Sequence changes in a nanobody modelled against a Bacteroides gp53-like domain

A tyrosine on one strand of the target stands out at this site, with four nanobody side chains gathered against it. The target is a gp53-like domain-containing protein from Bacteroides, and the sequence shown may be one domain of it. All structures and outcomes here come from computational prediction, and none has been measured.

Target sequence: MIHSFSYCLYKISSLGTTYAKSDFSNVGTKSLGQNGYYKFPDGLLIQWGKKTSGTYSGTIYFPSSFYDTNYSLHLTCNNGNTGNDSSWIANYTSVSSSSFGYNNKYQQAANAGSNTASFYWFAIGRWK

Starting nanobody: EVQLVESGGGLVQAGGSLRLSCVASGISIEDLQLAWYRQPPGNERDWVATIEDDTTDYADSVKGRFTVSRDNAKNTLYLQMNSLEPEDTATYYCWDLDDDIWGQGTLVTVSS

This is the structural model for those sequences.
Amino acid sequence: MIHSFSYCLYKISSLGTTYAKSDFSNVGTKSLGQNGYYKFPDGLLIQWGKKTSGTYSGTIYFPSSFYDTNYSLHLTCNNGNTGNDSSWIANYTSVSSSSFGYNNKYQQAANAGSNTASFYWFAIGRWK
Amino acid sequence: EVQLVESGGGLVQAGGSLRLSCVASGISIEDLQLAWYRQPPGNERDWVATIEDDTTDYADSVKGRFTVSRDNAKNTLYLQMNSLEPEDTATYYCWDLDDDIWGQGTLVTVSS
Repeated sequence: MIHSFSYCLYKISSLGTTYAKSDFSNVGTKSLGQNGYYKFPDGLLIQWGKKTSGTYSGTIYFPSSFYDTNYSLHLTCNNGNTGNDSSWIANYTSVSSSSFGYNNKYQQAANAGSNTASFYWFAIGRWK
Repeated sequence: EVQLVESGGGLVQAGGSLRLSCVASGISIEDLQLAWYRQPPGNERDWVATIEDDTTDYADSVKGRFTVSRDNAKNTLYLQMNSLEPEDTATYYCWDLDDDIWGQGTLVTVSS
């Protein structure tokens, strides 16, 4: 009876290192702010952020690095001012494991140019 | 005005140690997500480490040798660099990810 109780306590104390808790508090490395990431134990890395307004081109740096450049990157212009006949686009221009380049454009009828609008971005890939 | 100022860089022999400091003014670092990046001569900036609260994360190339920490009372972010290698030669930058503010950098040169 007493040694069975000690074995049960040993099994309970080891579960936190083997199984995920229901709230995932012991899973992976993460930072869940506006410019954040979630690094899963199996190698999946999800990162996200917001580029503030003021520049039409530059470099966005990640909170953590991907293993290589084989991640999927998505940008969406936050400027919802879509006045008739105009589109505002954030484009990536280059990628590295720690950053990506961007170049913001607009198109209105036959005219095109740069825009300095903010955008949200999201990237998913592997960290190992 | 919010500013980050790095210090503690210099010339050190391979195998040596340095501690970098990043002092913030105009903002408290207590709840910020902060990072160290480095730019080797002629290369792009590369990620070194990230800290938020008690969670730290490191690039593979520095794991076990570098330790990021913060002292909220001094409003300072630290990078303790041990077992330095010539490949660690770079300008080191601290970055406030929440406000997108960078310091101006501190140069670390590791000689063989």

Numbering runs sequentially along each chain, without an antibody scheme. The tyrosine is target Tyr61, met by binder Tyr37, Arg45, Trp95 and Trp102. Beside it, binder Trp47 lies along the target loop from Pro63 to Ser65, while the CDRs reach target Thr29, Ser31, Asn35, Tyr37 and Lys39. Changes are always to the binder, and each variant is compared with the parent sequence, the best design up to that point.

If D57E/L97S were made, binding would probably be severely compromised. In CDR2, Asp57 forms a salt bridge with target Lys39 and hydrogen bonds with target Tyr37 and Ser64. In CDR3, Leu97 rests on target Pro63, its backbone bonded to Asn35. The variant has no reliable pose. Glutamate may carry the charge too far out, or serine may leave the proline uncovered.

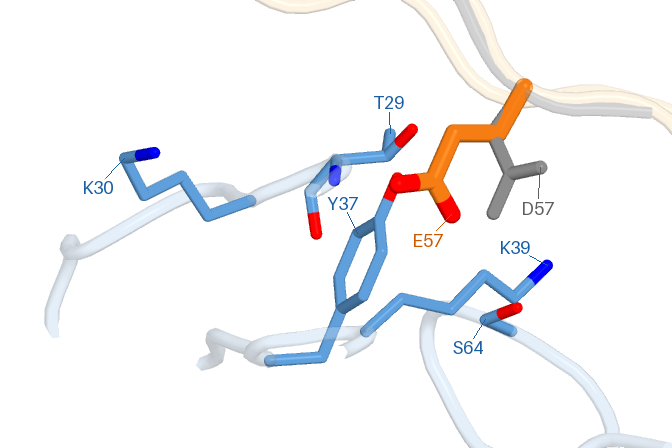
D57E laid onto the parent pose near target Thr29, Tyr37, Lys39 and Ser64, with the old side chain gray, the new one orange and target residues blue. Each close-up shows one of several predicted models, with close polar atoms joined by dashes; the text follows the consensus of the predictions, so the two can differ.

On the matter of D98K, predicted binding suffers greatly. Asp98 of CDR3 only grazes target Asn35, yet with lysine the complex cannot be placed with confidence. So faint a contact does not explain the loss, though the reversed charge or added length may be responsible.

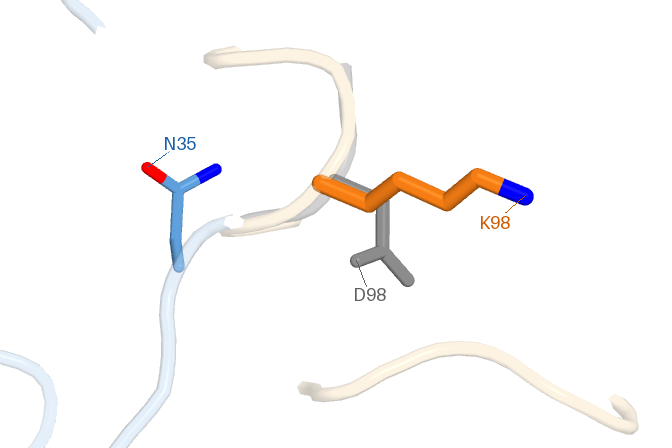
D98K laid onto the parent pose beside target Asn35.

For T55P/D57L, the computed result is a large loss relative to the parent sequence, with no dependable pose. Thr55 of CDR2 merely brushes target Thr29 and Lys30, but proline could constrain the loop. Leucine at 57 is close to aspartate in shape and can make none of its polar bonds. Either change could be at fault.

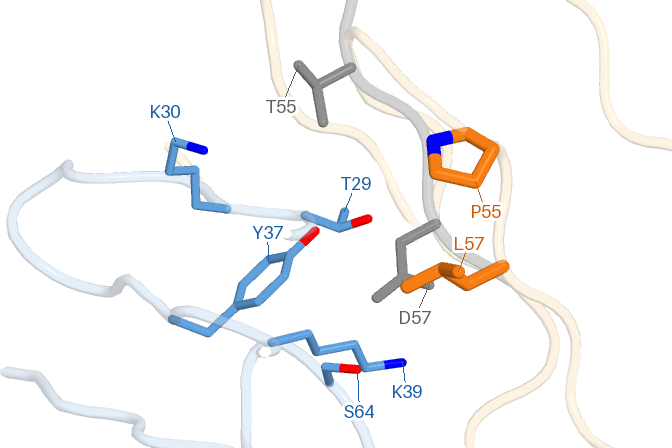
T55P/D57L with target Thr29, Lys30, Tyr37, Lys39 and Ser64.

Following E52Y/D98K, the nanobody is expected to bind far less tightly. Glu52 of CDR2 lies against target Ser31 and hydrogen bonds to it, whereas the variant settles into no convincing pose. Since D98K has this effect alone, little can be learned about the tyrosine.

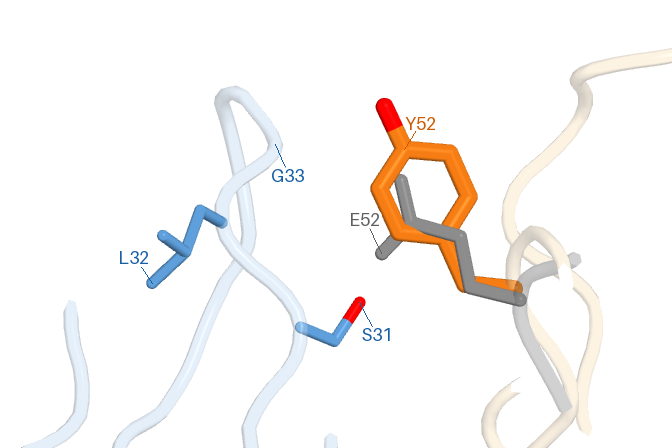
E52Y near target Ser31, Leu32 and Gly33.

With Q33L/D98N, binding would probably be improved. Gln33 of CDR1 hydrogen bonds to target Ser31 and the backbone of Asn35, and leucine trades both bonds for packing against Ser31. Asn98 sheds a negative charge and makes no persistent contact. Nonpolar cover may suit position 33, although this pair cannot apportion the credit. Both changes enter the parent sequence.

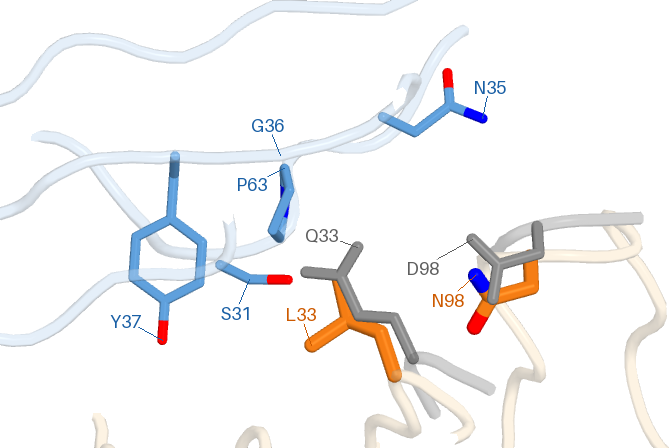
Q33L/D98N with target Ser31, Asn35, Gly36, Tyr37 and Pro63.

As for T55M, predicted binding improves. Where threonine hardly reaches target Thr29, methionine packs against both Thr29 and Tyr37. Its long, flexible, nonpolar side chain probably fills space that threonine leaves open. Met55 is carried forward.

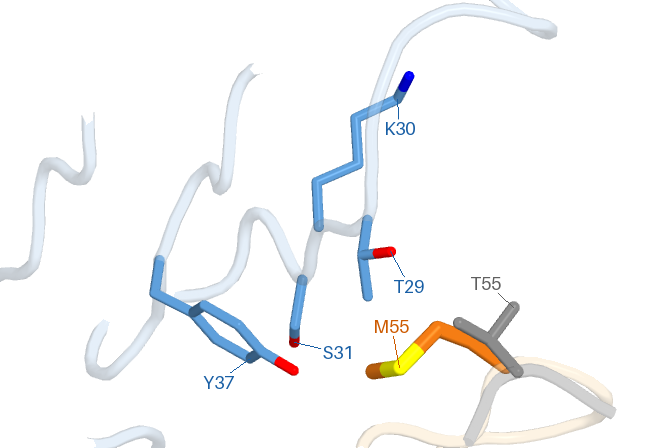
T55M with target Thr29, Lys30, Ser31 and Tyr37.

The T50W/E52L variant gives a large computed loss. In the parent sequence, Thr50 of CDR2 hydrogen bonds to the backbone of target Pro63, and Glu52 to target Ser31. The changes remove the hydroxyl and the carboxylate, and no trustworthy pose remains. The bulk of tryptophan may add crowding to the missing bonds.

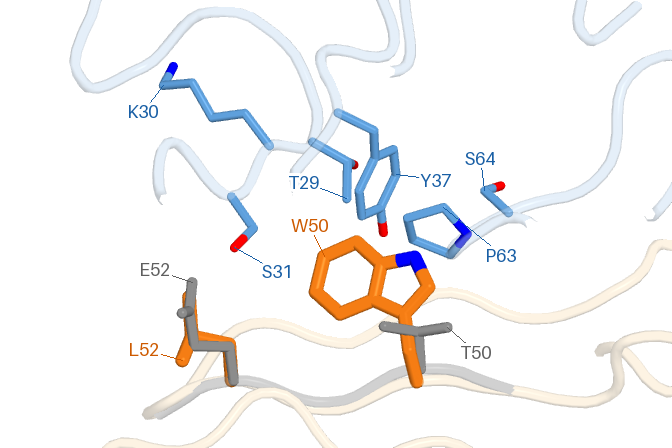
T50W/E52L laid onto the parent pose near target Ser31, Tyr37, Pro63 and Ser64.

After L33Q, the nanobody is predicted to bind much less tightly. Glutamine regains its hydrogen bonds to target Ser31 and Asn35, but the leucine packing goes, and binder Met55 loses contact with target Tyr37. This reversion isolates position 33 and favors leucine in this background. Polar groups must give up water to pair at an interface, which may be why extra hydrogen bonds bring no gain.

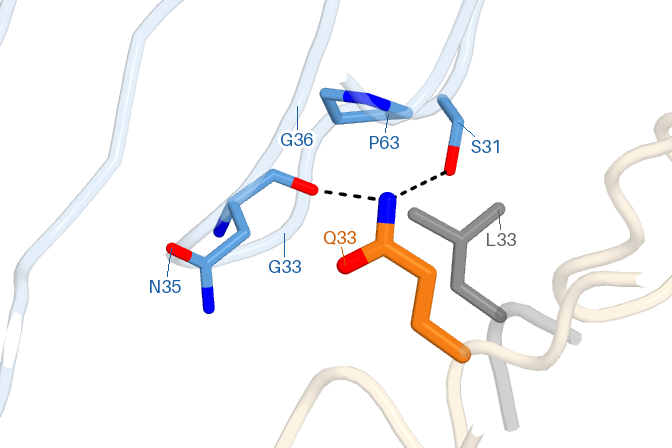
L33Q with target Ser31, Gly33, Asn35, Gly36 and Pro63.

Were E52Y/W95T made, binding would probably be compromised. Tyr52 packs on target Ser31 without the glutamate's hydrogen bond, and Thr95 in CDR3 gives up the tryptophan's contact with target Tyr61. Nearby, Leu33 shifts from target Ser31 to Pro63, Met55 shifts from target Tyr37 to Lys30, and binder Tyr37 stops packing on target Ser98. A bulky ring at 52 might displace its neighbours, but the two changes are not separated here.

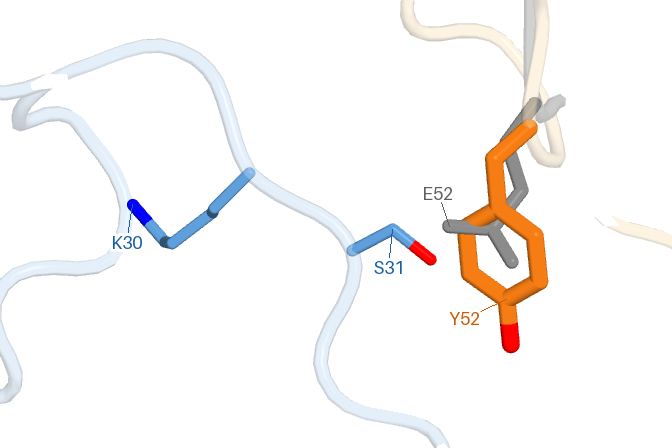
E52Y beside target Lys30 and Ser31.

In the case of T50I/L97T, predicted binding suffers badly. Ile50 packs on target Tyr37 and Pro63 but has no hydroxyl for the Pro63 backbone. Thr97 makes a backbone hydrogen bond to target Asn35 in place of the leucine's packing on Asn35 and Pro63. Binder Asp57 also loses its bonds to target Tyr37 and Ser64, suggesting that the disturbance spreads along CDR2.

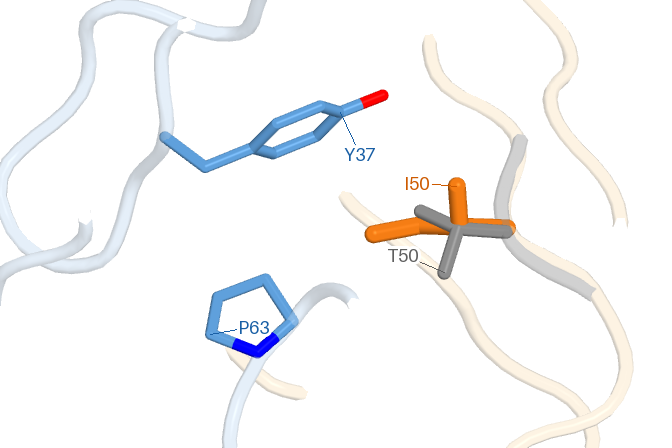
T50I with target Tyr37 and Pro63.

For E30S, the computed result is approximate parity with the parent sequence. Neither glutamate nor serine at this CDR1 position makes a lasting contact, so its charge appears to matter little. Glu30 stays.

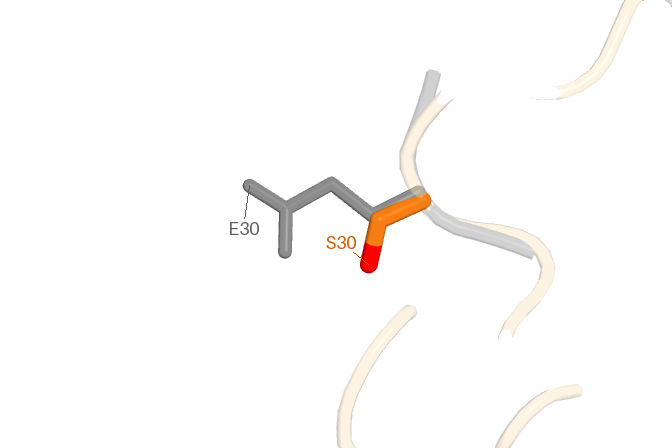
E30S, with no target residue close enough to be drawn.

Following W95G, the nanobody is expected to bind about as tightly as the parent sequence. Glycine abandons the packing on target Tyr61, while binder Leu33 picks up a contact with target Pro63. The other side chains around Tyr61 may be enough to cover it. This hints that the earlier E52Y/W95T loss owes more to Tyr52, although threonine and glycine need not behave alike. Trp95 is retained.

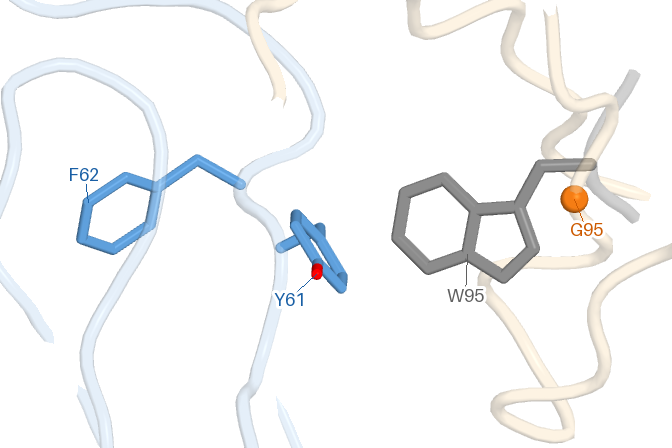
W95G with target Tyr61 and Phe62.

If D57A/L97S were made, binding would probably be greatly weakened. The nanobody adopts a different pose, with Ala57 against target Trp88, Tyr106 and Asn115, and Ser97 without a stable partner. Removing both the polar network of Asp57 and the packing of Leu97 apparently leaves too little to hold the original site.

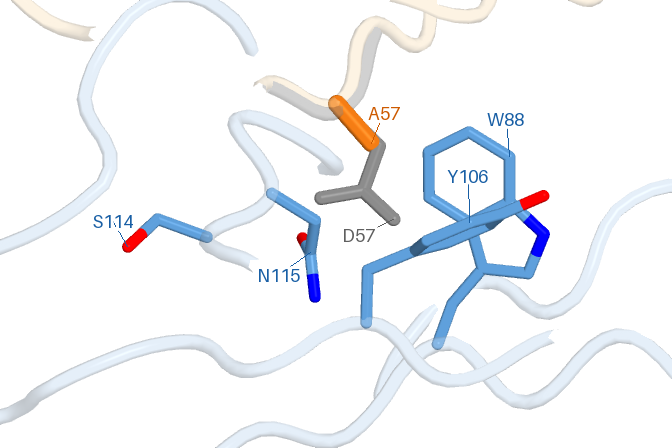
D57A near target Trp88, Tyr106, Ser114 and Asn115, with the parent binder laid onto the new pose.

On the matter of E52D/L97I, predicted binding improves. Asp52 preserves the hydrogen bond to target Ser31 and also packs against it, while Leu33 loses its contact there. Ile97 covers target Asn35 and Pro63 as leucine does, and binder Asn98 gains a hydrogen bond to Asn35. Each change keeps its chemistry and alters its shape, perhaps allowing a closer fit. The pair joins the parent sequence, with neither credited alone.

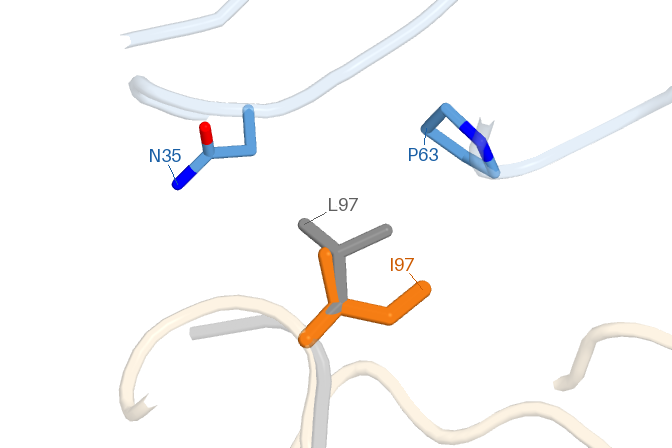
L97I with target Asn35 and Pro63.

The T50P/D52M variant shows a large computed loss and no credible pose. Proline cannot replace the Thr50 hydrogen bond to target Pro63 and may distort the binder's backbone. Methionine lacks the carboxylate that Asp52 offers target Ser31. As with T50W/E52L, two polar contacts are removed together.

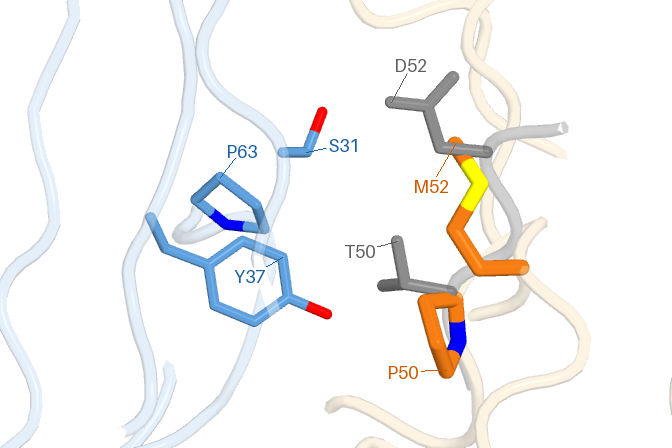
T50P/D52M laid onto the parent pose near target Ser31, Tyr37 and Pro63.

Following T50S/I97Y, the nanobody is predicted to bind far less tightly. Ser50 keeps the bond to target Pro63. Tyr97 still packs on target Asn35 and Pro63 and adds a hydrogen bond to the backbone of target Trp48. Binder Leu33 gains contact with Pro63, but Asn98 loses its bond to Asn35. These contacts hardly account for so large a loss, which might reflect the ring's bulk or the missing threonine methyl.

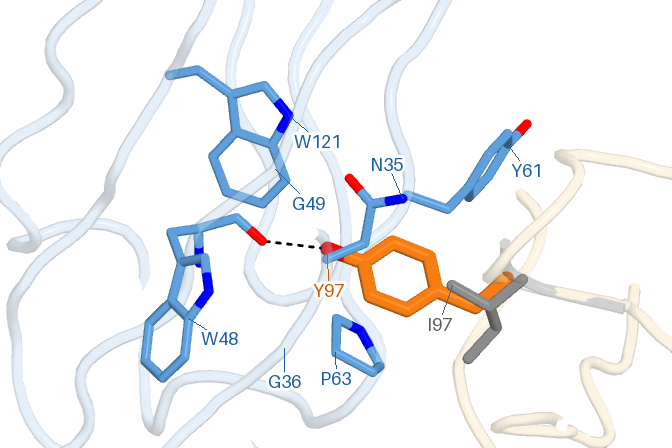
I97Y among target Asn35, Trp48, Tyr61, Pro63 and Trp121.

The best design overall carries Q33L/E52D/T55M/L97I/D98N. It has a confidently modelled interface and is predicted to bind far better than the starting nanobody.

Final nanobody: EVQLVESGGGLVQAGGSLRLSCVASGISIEDLLLAWYRQPPGNERDWVATIDDDMTDYADSVKGRFTVSRDNAKNTLYLQMNSLEPEDTATYYCWDINDDIWGQGTLVTVSS

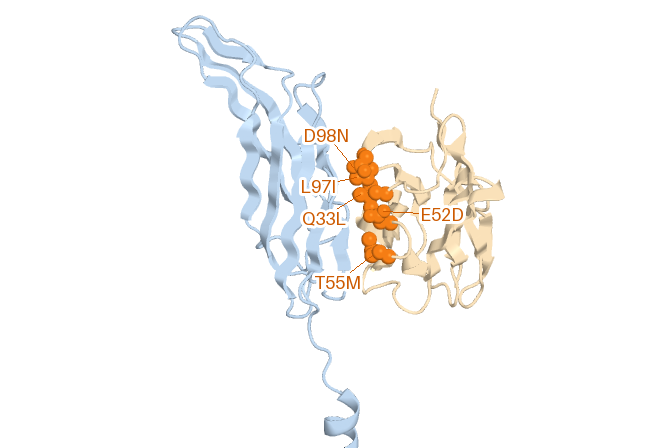
The whole final complex, with the target pale blue, the binder pale orange and side chains that differ from the start as orange spheres.

The predictions favor a binder that covers target Tyr61 and the Pro63 loop with large side chains and places short polar ones alongside. Framework residues Tyr37, Arg45, Trp47 and Trp102 supply that cover, though none is varied here. In CDR2, the preferred set is threonine at 50 for the target Pro63 backbone, a carboxylate at 52 for Ser31, and aspartate at 57 for Tyr37, Lys39 and Ser64. Aliphatic side chains are favored at 55, where methionine meets target Thr29 and Tyr37, and at 97, where isoleucine meets Asn35 and Pro63. Leucine is preferred at 33, despite having no steady contact in the final model, and asparagine at 98 pairs with target Asn35. Positions 30 and 95 each tolerate a much smaller residue.

The predictions argue most directly against lysine at 98 and a return to glutamine at 33. They also disfavor replacing Thr50 or Asp57, removing the acid at 52, and placing a small polar or aromatic residue at 97, although that evidence comes entirely from paired changes.